User: A loop threonine, hydrogen-bonded to the backbone of both antibody chains, sits at the centre of this site. The target is an AraC-type arabinose-binding/dimerisation domain-containing protein from a marine sediment metagenome, and the binder is an antibody Fv.

Target sequence: MSEKSLYFIVPIDLAKKRTTSSPHEFSTTKDYLFVLSLTGTAEISINNGDFFSLQAGMRILLEKDERKNIEITNNSQPGKCLTVFLGTRGKCESALSG

Starting design: VH: QVQLVQSGAEVKKPGSSVKVSCKASGGTFSEYDISWVRQAPGQGLEWMGGIDPEYGDTNYAQKFQGRVTITADESTSTAYMELSSLRSEDTAVYYCAREWDYVGVLLGLDIWGQGTMVTVSS VL: DIQMTQSPSTLSASVGDRVTITCRASQSISDRLAWYQQKPGKAPKLLIYKASTLESGVPSRFSGSGSGTEFTLTISSLQPDDFATYYCQQIRSAPLTFGGGTKVEIK

Modelled complex:
């Protein structure tokens, strides 16, 4: 069985408006989410929870049941981007510092 | 300050189509999504679908999928809802409403059009 | 699809009464719930968003509570202007479904 990637770097273009009825939605097997950069504004919900504002440098540890329904919303923001790092804590901290 | 003004009442025969307009004024038309909601006489509110006016993306309730078409024209700040293959149970007041949000997180339908009565009878 | 069950369907009350209307979601919607008031021949009017936050201009006798699957709208002391039909709506995900409505009538 081949091993999946240690981490993903996911750029999310914020030009198109995303609402709670049509969010940027994903699941992950990773336990660590890091906001590498955010040049605009965006909100995140984890596991169908409340929405809260993302900020660059924000670190989120994901419990096993929190990895299934991650949703991101944003206003229309041409030229703005959100870049998210998804990885395994520990291994990813070494990769980010290197 | 934003107002939504809908087209007038319509009387239609079964099997035909109806197209209701919703003209926005007092704001930037493409900043907010538009919902369409209907209400049969003496009945509750029923969400039909919505549109992102900037990109033209739509979302429809399953009940109306295949019969409803929602469109928007940015140049006239007008959204449209067209319902085809009309039946008597489609007799209702049809509303457009602005989807109010904070950074994409929906809060509610804060501004409503006055409603358009559509009567389907032979 | 998320189903919204609203109760009661009709409620008879007198001016001054405390009125409570409930709304139940078929799955968790967090605090993504709005309440509307509708009078005959008029469009609905947004009363409450985020389950408990009053819209501008709404009298303080209105309040909302709840999170997850169970929500309530309370009118602490019913006024003549409050005889209307009230709807909840989940706005967590499309389709943005409404409850069946509660008609508040004069006793």
């Amino acid at each position: 069985m081949s091993e999946k990637s240690l981490y993903f770097i996911v750029p999310i273009d914020l030009a198109k408006k995303r609402t709670t009825s049509s969010p940027h939605e994903f699941s992950t097997t990773k336990d660590y989410l890091f906001v590498l950069s955010l040049t605009g504004t965006a909100e995140i919900s984890i596991n169908n929870g409340d929405f809260f504002s993302l900020q660059a440098g924000m670190r989120i540890l994901l419990e096993k049941d929190e990895r299934k329904n991650i949703e991101i919303t944003n206003n229309s923001q041409p030229g703005k981007c959100l870049t998210v790092f998804l990885g395994t804590r520990g291994k990813c901290e070494s990769a980010l510092s290197g | 300050q934003v107002q939504l003004v809908q087209s007038g009442a319509e009387v239609k025969k079964p099997g035909s189509s109806v197209k209701v307009s919703c003209k926005a004024s007092g704001g930037t038309f493409s900043e907010y999504d538009i919902s369409w909601v209907r209400q049969a006489p003496g009945q509750g509110l029923e969400w039909m679908g919505g549109i992102d006016p900037e990109y033209g993306d739509t979302n429809y309730a399953q009940k109306f999928q295949g019969r409803v078409t929602i469109t928007a024209d940015e140049s006239t700040s007008t959204a449209y809802m067209e319902l085809s293959s009309l039946r008597s149970e489609d007799t209702a007041v049809y509303y457009c409403a602005r989807e109010w949000d904070y950074v994409g997180v929906l809060l509610g339908l804060d501004i409503w059009g006055q409603g358009t009565m559509v009567t389907v009878s032979s | 699809d998320i189903q919204m069950t609203q109760s009661p369907s009709t409620l008879s009350a007198s001016v001054g009464d405390r009125v409570t209307i409930t709304c139940r979601a078929s799955q968790s919607i967090s605090d993504r719930l709005a309440w509307y008031q509708q009078k005959p021949g008029k469009a609905p009017k947004l009363l409450i968003y985020k389950a408990s936050t009053l819209e501008s201009g709404v009298p303080s006798r209105f309040s909302g509570s709840g999170s997850g699957t169970e929500f309530t709208l309370t009118i602490s002391s019913l006024q003549p202007d409050d005889f209307a039909t009230y709807y909840c709506q989940q706005i967590r995900s499309a389709p943005l479904t409404f409850g069946g409505g509660t008609k508040v009538e004069i006793k």

How do they meet?

Reply: The structures, and whether each change favors binding, come from computation and have not been checked by measurement. Numbering is sequential along each chain, and binder residues are marked heavy or light.

That threonine is target Thr20, which bonds to the backbones of heavy Gly104, heavy Leu106 and light Ile91. In CDR-H3, heavy Val103 and Val105 lie against the surface around target Glu43. Heavy Asp57 and Asp101 form salt bridges with target Lys16 and Lys17, respectively, while light Arg92 pairs with target Glu71 and rests on target Phe51. Each variant is built on and compared with the baseline, meaning the best design so far.

User: Heavy Gly104 in CDR-H3 shares a backbone-to-backbone hydrogen bond with target Thr20. What does heavy Gly104Asp do?

Reply: It comes out far behind in the prediction, and the starting design remains the baseline. The variant has no reliable bound position. Glycine takes little room and allows unusual backbone angles, so aspartate may crowd the site or distort the loop.

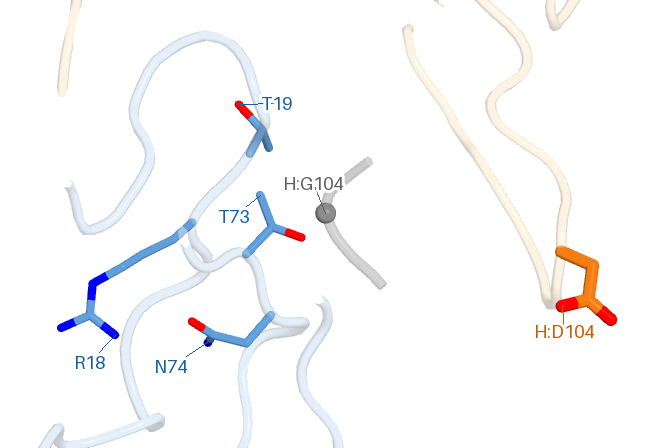
Heavy Gly104Asp laid onto the baseline pose, with the old residue gray, the new one orange, and target Arg18, Thr19, Thr73 and Asn74 blue. Here and below, any dashes link polar atoms that lie close in one sampled model; only those that persist from model to model count as bonds in the text.

User: What about heavy Tyr32His in CDR-H1, where the tyrosine just grazes target Lys17?

Reply: The predicted effect is positive, and the change joins the baseline. Histidine makes no lasting contact with the target, so the contacts do not explain the gain.

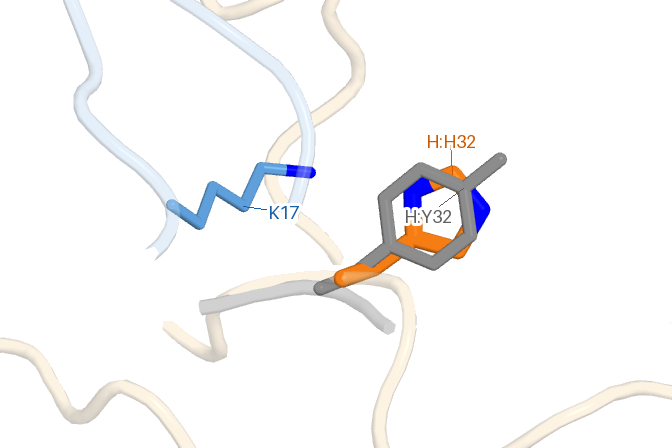
Heavy Tyr32His beside target Lys17.

User: Next door, heavy Asp33 brushes target Lys17 and Thr19. How does heavy Asp33Asn fare?

Reply: The modelled interaction gets much stronger, so this change is carried forward too. Asparagine brushes the same residues. Elsewhere, the backbone of heavy Glu31 loses its hydrogen bond to target Lys17, and light Asp31 is no longer close to the like charge of target Asp50. A neutral amide may be easier to bury here than an acid without a firm salt bridge.

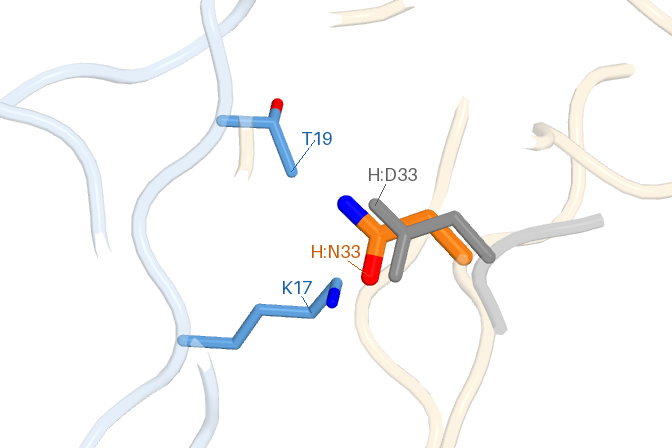
Heavy Asp33Asn with target Lys17 and Thr19.

User: Heavy Gly104Gln puts a neutral side chain on the glycine that bonds to target Thr20. What happens?

Reply: It is predicted to be severely damaging and is dropped. No dependable binding arrangement emerges. Since glutamine is uncharged, limited space or backbone geometry is a likelier cause than charge alone.

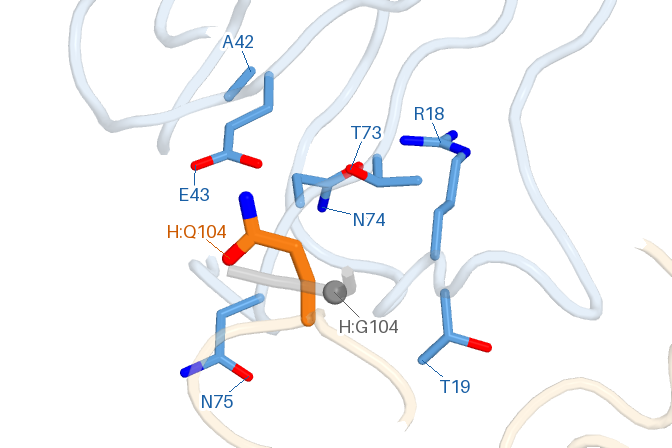
Heavy Gly104Gln among target Arg18, Thr19, Ala42, Glu43, Thr73, Asn74 and Asn75.

User: Heavy Val105 nestles against target Thr20, Glu43 and Phe51. What is expected of heavy Val105Phe?

Reply: It is expected to hurt badly, so valine stays. The antibody can no longer be placed on the target with confidence. The space probably suits a compact, branched side chain and cannot take an aromatic ring.

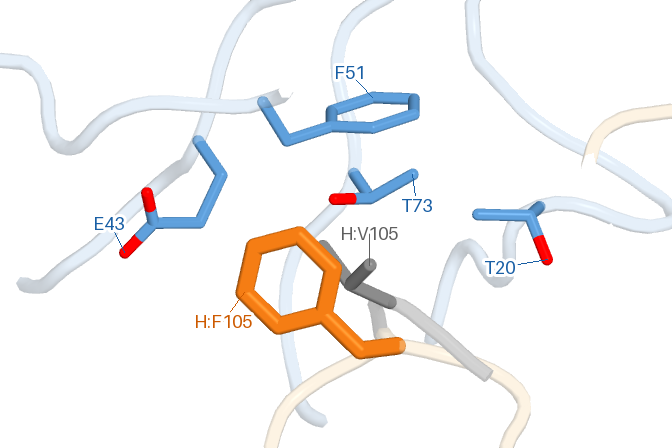
Heavy Val105Phe with target Thr20, Glu43, Phe51 and Thr73.

User: In CDR-L1, light Asp31 has no stable target contact in the baseline. Does light Asp31Asn matter?

Reply: The prediction is essentially level, and the baseline keeps aspartate. Asparagine makes only a glancing contact with target Asp50. With the two acids already apart, there may be little repulsion to relieve.

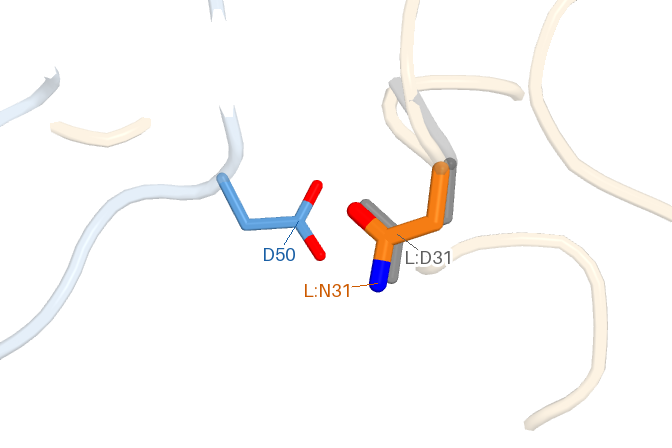
Light Asp31Asn beside target Asp50.

User: Heavy Glu99Lys reverses a charge at the base of CDR-H3, where the glutamate skims target Ser21. What follows?

Reply: The predicted effect is strongly negative, and glutamate is retained. The variant lacks a trustworthy pose. Such a faint original contact hardly explains the loss, but the acid may support the loop's shape, or a positive charge may be unwelcome near this basic stretch of the target.

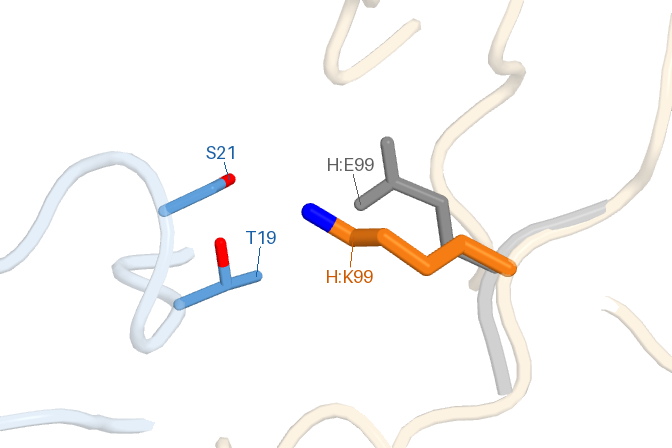
Heavy Glu99Lys laid onto the baseline pose, with target Thr19 and Ser21.

User: And heavy Gly104Glu, again at the backbone link to target Thr20?

Reply: This variant falls far behind in the prediction and is set aside. It too has no convincing bound structure. Aspartate, glutamine and glutamate all behave alike, which suggests that the position needs glycine's small size or flexibility.

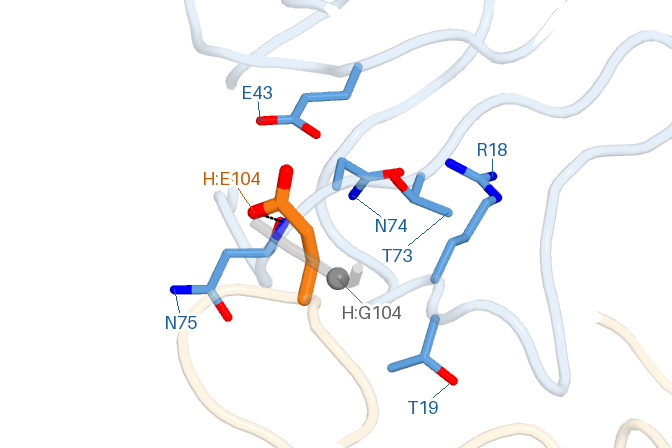
Heavy Gly104Glu among target Arg18, Thr19, Glu43, Thr73, Asn74 and Asn75.

User: Heavy Tyr102 in CDR-H3 only lightly meets target Glu43 in the baseline. How does heavy Tyr102Leu compare?

Reply: The modelled interaction gets weaker, so tyrosine remains. Leucine finds no steady partner, heavy Val103 loses its backbone hydrogen bond with target Asn74, and light Asp31 comes near target Asp50 again. The ring may help position the neighbouring loop residues.

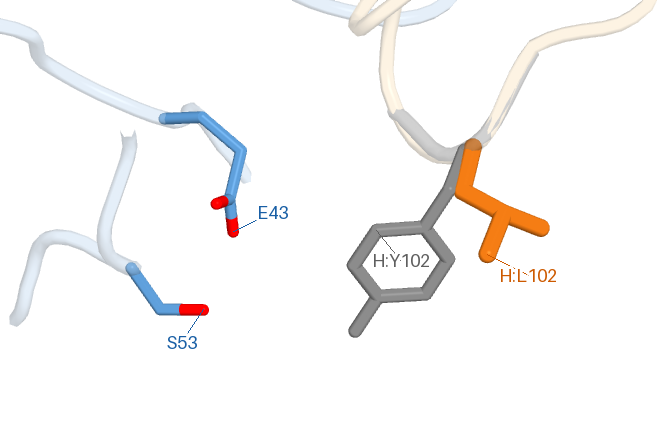
Heavy Tyr102Leu with target Glu43 and Ser53.

User: In CDR-H2, heavy Tyr55 lies against target Ala15 and Lys16. What does heavy Tyr55Trp bring?

Reply: It is predicted to be tolerated, without a clear gain, and is not adopted. Tryptophan covers the same residues. The backbone bond from heavy Glu31 to target Lys17 returns, as does the closeness of light Asp31 to target Asp50. Either ring seems to supply enough surface.

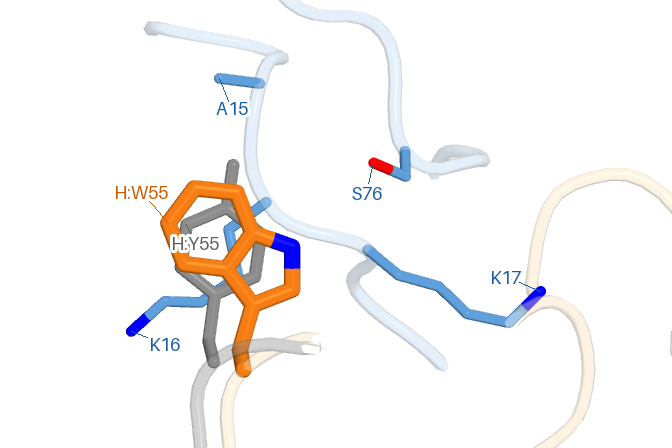
Heavy Tyr55Trp with target Ala15, Lys16, Lys17 and Ser76.

User: Light Ser30 in CDR-L1 hydrogen-bonds to target Asp50. What about light Ser30Val?

Reply: Predicted binding is about the same, leaving the baseline as it is. Valine cannot make that hydrogen bond but leans on target Gly49 and Asp50, so the new packing may offset the lost polar contact.

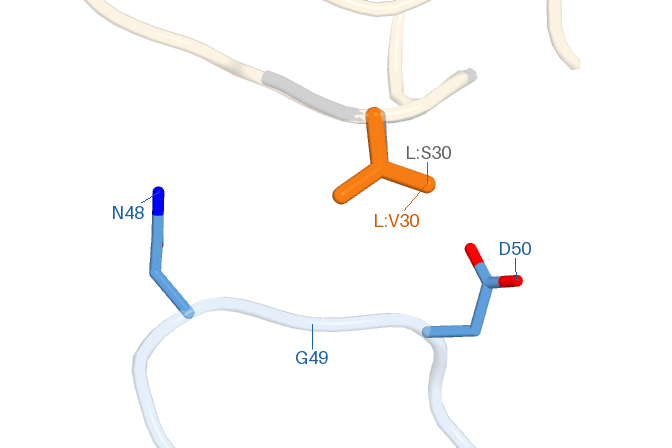
Light Ser30Val with target Asn48, Gly49 and Asp50.

User: Light Ile91 in CDR-L3 bonds to target Thr20 through its backbone. How does light Ile91Tyr turn out?

Reply: The modelled interaction gets far weaker, and isoleucine is kept. No well-defined complex is predicted. Although the original contact uses the backbone, a bulky ring could upset the packing within the antibody that holds that backbone in place.

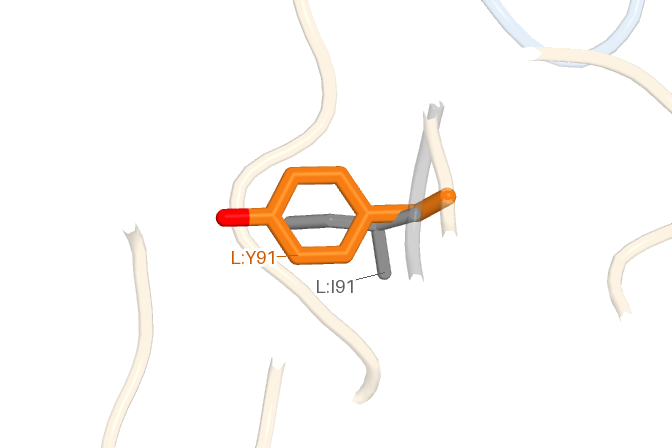
Light Ile91Tyr, with no target residue near enough to draw.

User: Heavy Asp101Glu lengthens the CDR-H3 acid that forms a salt bridge with target Lys17. What is the result?

Reply: It is expected to hurt greatly, so aspartate stays. Glutamate lies against target Thr19 and gives up the salt bridge, while target Lys17 bonds to heavy Asn33 and the backbone of heavy Glu31. Heavy Leu106 loses its packing on target Thr19, light Ile91 its bond to target Thr20, and heavy Asn59 its bond to the backbone of target Ser21. Light Asp31 also nears target Asp50. The extra methylene apparently misplaces the charge and unsettles the centre of the site.

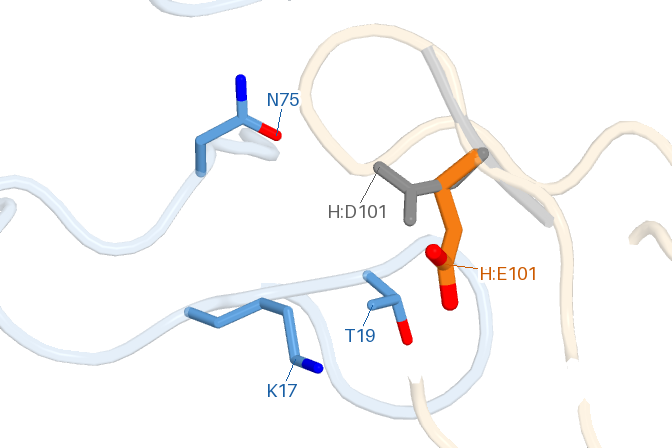
Heavy Asp101Glu with target Lys17, Thr19 and Asn75.

User: What does light Ile91Met do at the position whose backbone bonds to target Thr20?

Reply: It comes out behind in the prediction and is not kept. The backbone bond survives and heavy Tyr102 gains packing against target Glu43, so the contacts do not account for the decline. Together with the tyrosine variant, this suggests that isoleucine's branched shape supports the local structure.

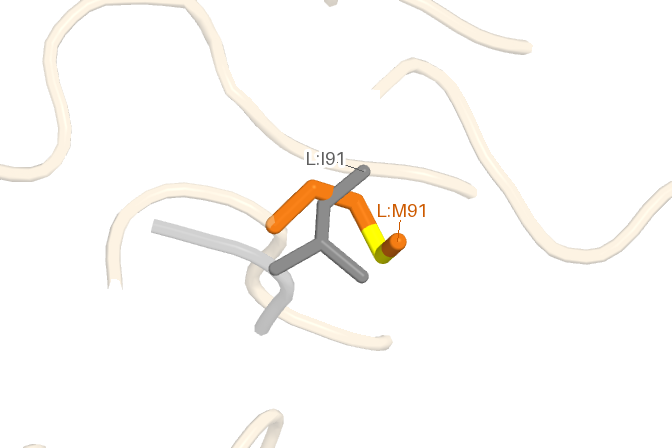
Light Ile91Met, with no target residue within drawing range.

User: Light Arg32 in CDR-L1 has no consistent contact with the target. How about light Arg32Leu?

Reply: This change is predicted to be advantageous and enters the baseline. Leucine settles against target Phe51, although light Ser30 loses its bond to target Asp50 and light Asp31 moves close to that acid. Nonpolar packing on the phenyl ring plausibly outweighs those costs.

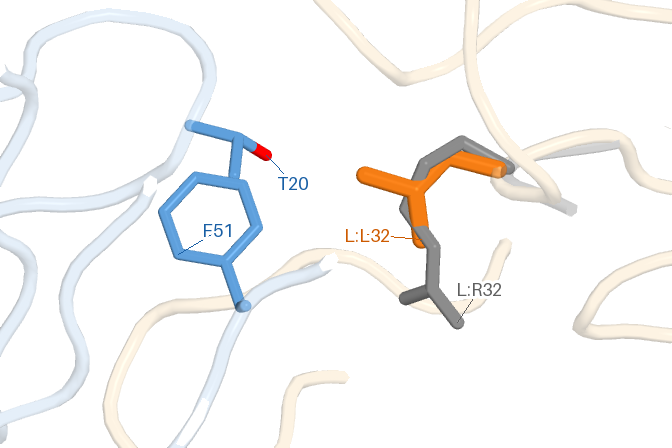
Light Arg32Leu with target Thr20 and Phe51.

User: Heavy Thr28 in CDR-H1 makes no lasting target contact. What is the effect of heavy Thr28Ser?

Reply: The predicted effect is neutral, and the baseline holds. Serine does not engage the target either, so the missing methyl group probably matters little to the interface.

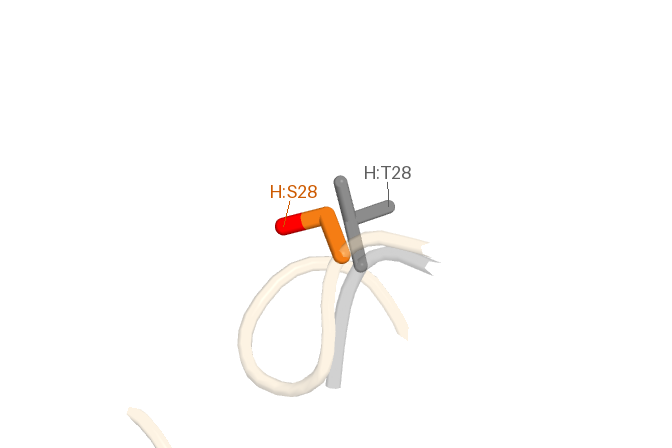
Heavy Thr28Ser, with no target residue close enough to show.

User: And light Ile29Val in CDR-L1, where isoleucine has no steady partner on the target?

Reply: It comes out about even in the prediction and is not carried forward. Valine also lacks a stable target contact, and as a similar branched residue it likely fills the same role in the loop.

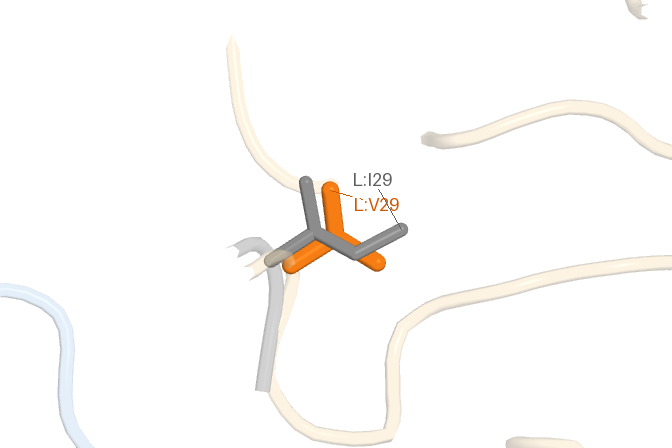
Light Ile29Val, with no target residue near enough to appear.

User: Heavy Asp57 in CDR-H2 lies against target Lys16 and forms a salt bridge with it. What does heavy Asp57Lys do?

Reply: The predicted effect is negative, so aspartate is retained. Lysine keeps no regular contact with the target, presumably because an attractive charge pair has become a repulsive one.

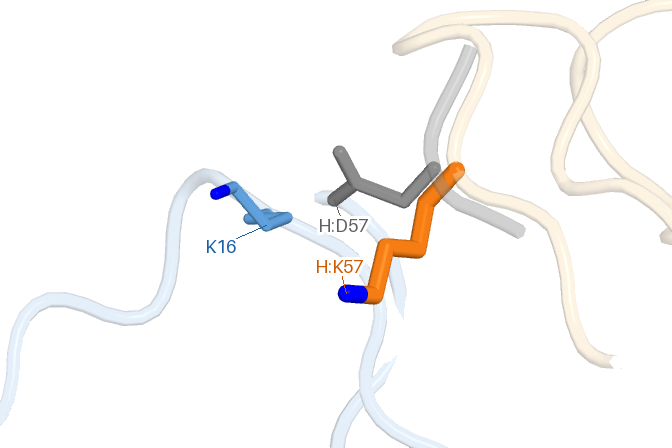
Heavy Asp57Lys beside target Lys16.

User: Which design is best overall?

Reply: The one with heavy Tyr32His + heavy Asp33Asn + light Arg32Leu. It comes out far ahead of the start in the prediction, and its interface is modelled with confidence.

Final design: VH: QVQLVQSGAEVKKPGSSVKVSCKASGGTFSEHNISWVRQAPGQGLEWMGGIDPEYGDTNYAQKFQGRVTITADESTSTAYMELSSLRSEDTAVYYCAREWDYVGVLLGLDIWGQGTMVTVSS VL: DIQMTQSPSTLSASVGDRVTITCRASQSISDLLAWYQQKPGKAPKLLIYKASTLESGVPSRFSGSGSGTEFTLTISSLQPDDFATYYCQQIRSAPLTFGGGTKVEIK

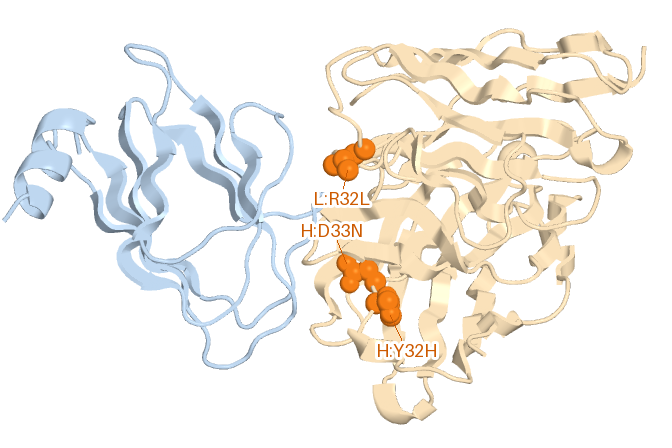
The whole final complex, with the target pale blue, the binder pale orange, and side chains that differ from the start as orange spheres.

User: What does this target want from a binder?

Reply: The predictions favor a close fit around target Thr20, held by the backbones of heavy Gly104, heavy Leu106 and light Ile91, with compact heavy Val103 and Val105 packed alongside. They favor short acids at heavy positions 57 and 101 facing target Lys16 and Lys17, and an aromatic ring at heavy 55, where tyrosine and tryptophan serve about equally. Light Arg92 supplies the salt bridge to target Glu71, and a nonpolar leucine at light 32 joins it against target Phe51. In CDR-H1, neutral asparagine is strongly preferred to aspartate at heavy 33, and histidine is preferred at heavy 32 for reasons the contacts leave open.

They argue against adding a side chain at heavy 104, enlarging heavy Val105, lengthening heavy Asp101, or reversing the charge of heavy Asp57 or Glu99. They also favor keeping heavy Tyr102 and light Ile91, whose side chains touch little of the target but may shape the loops that do.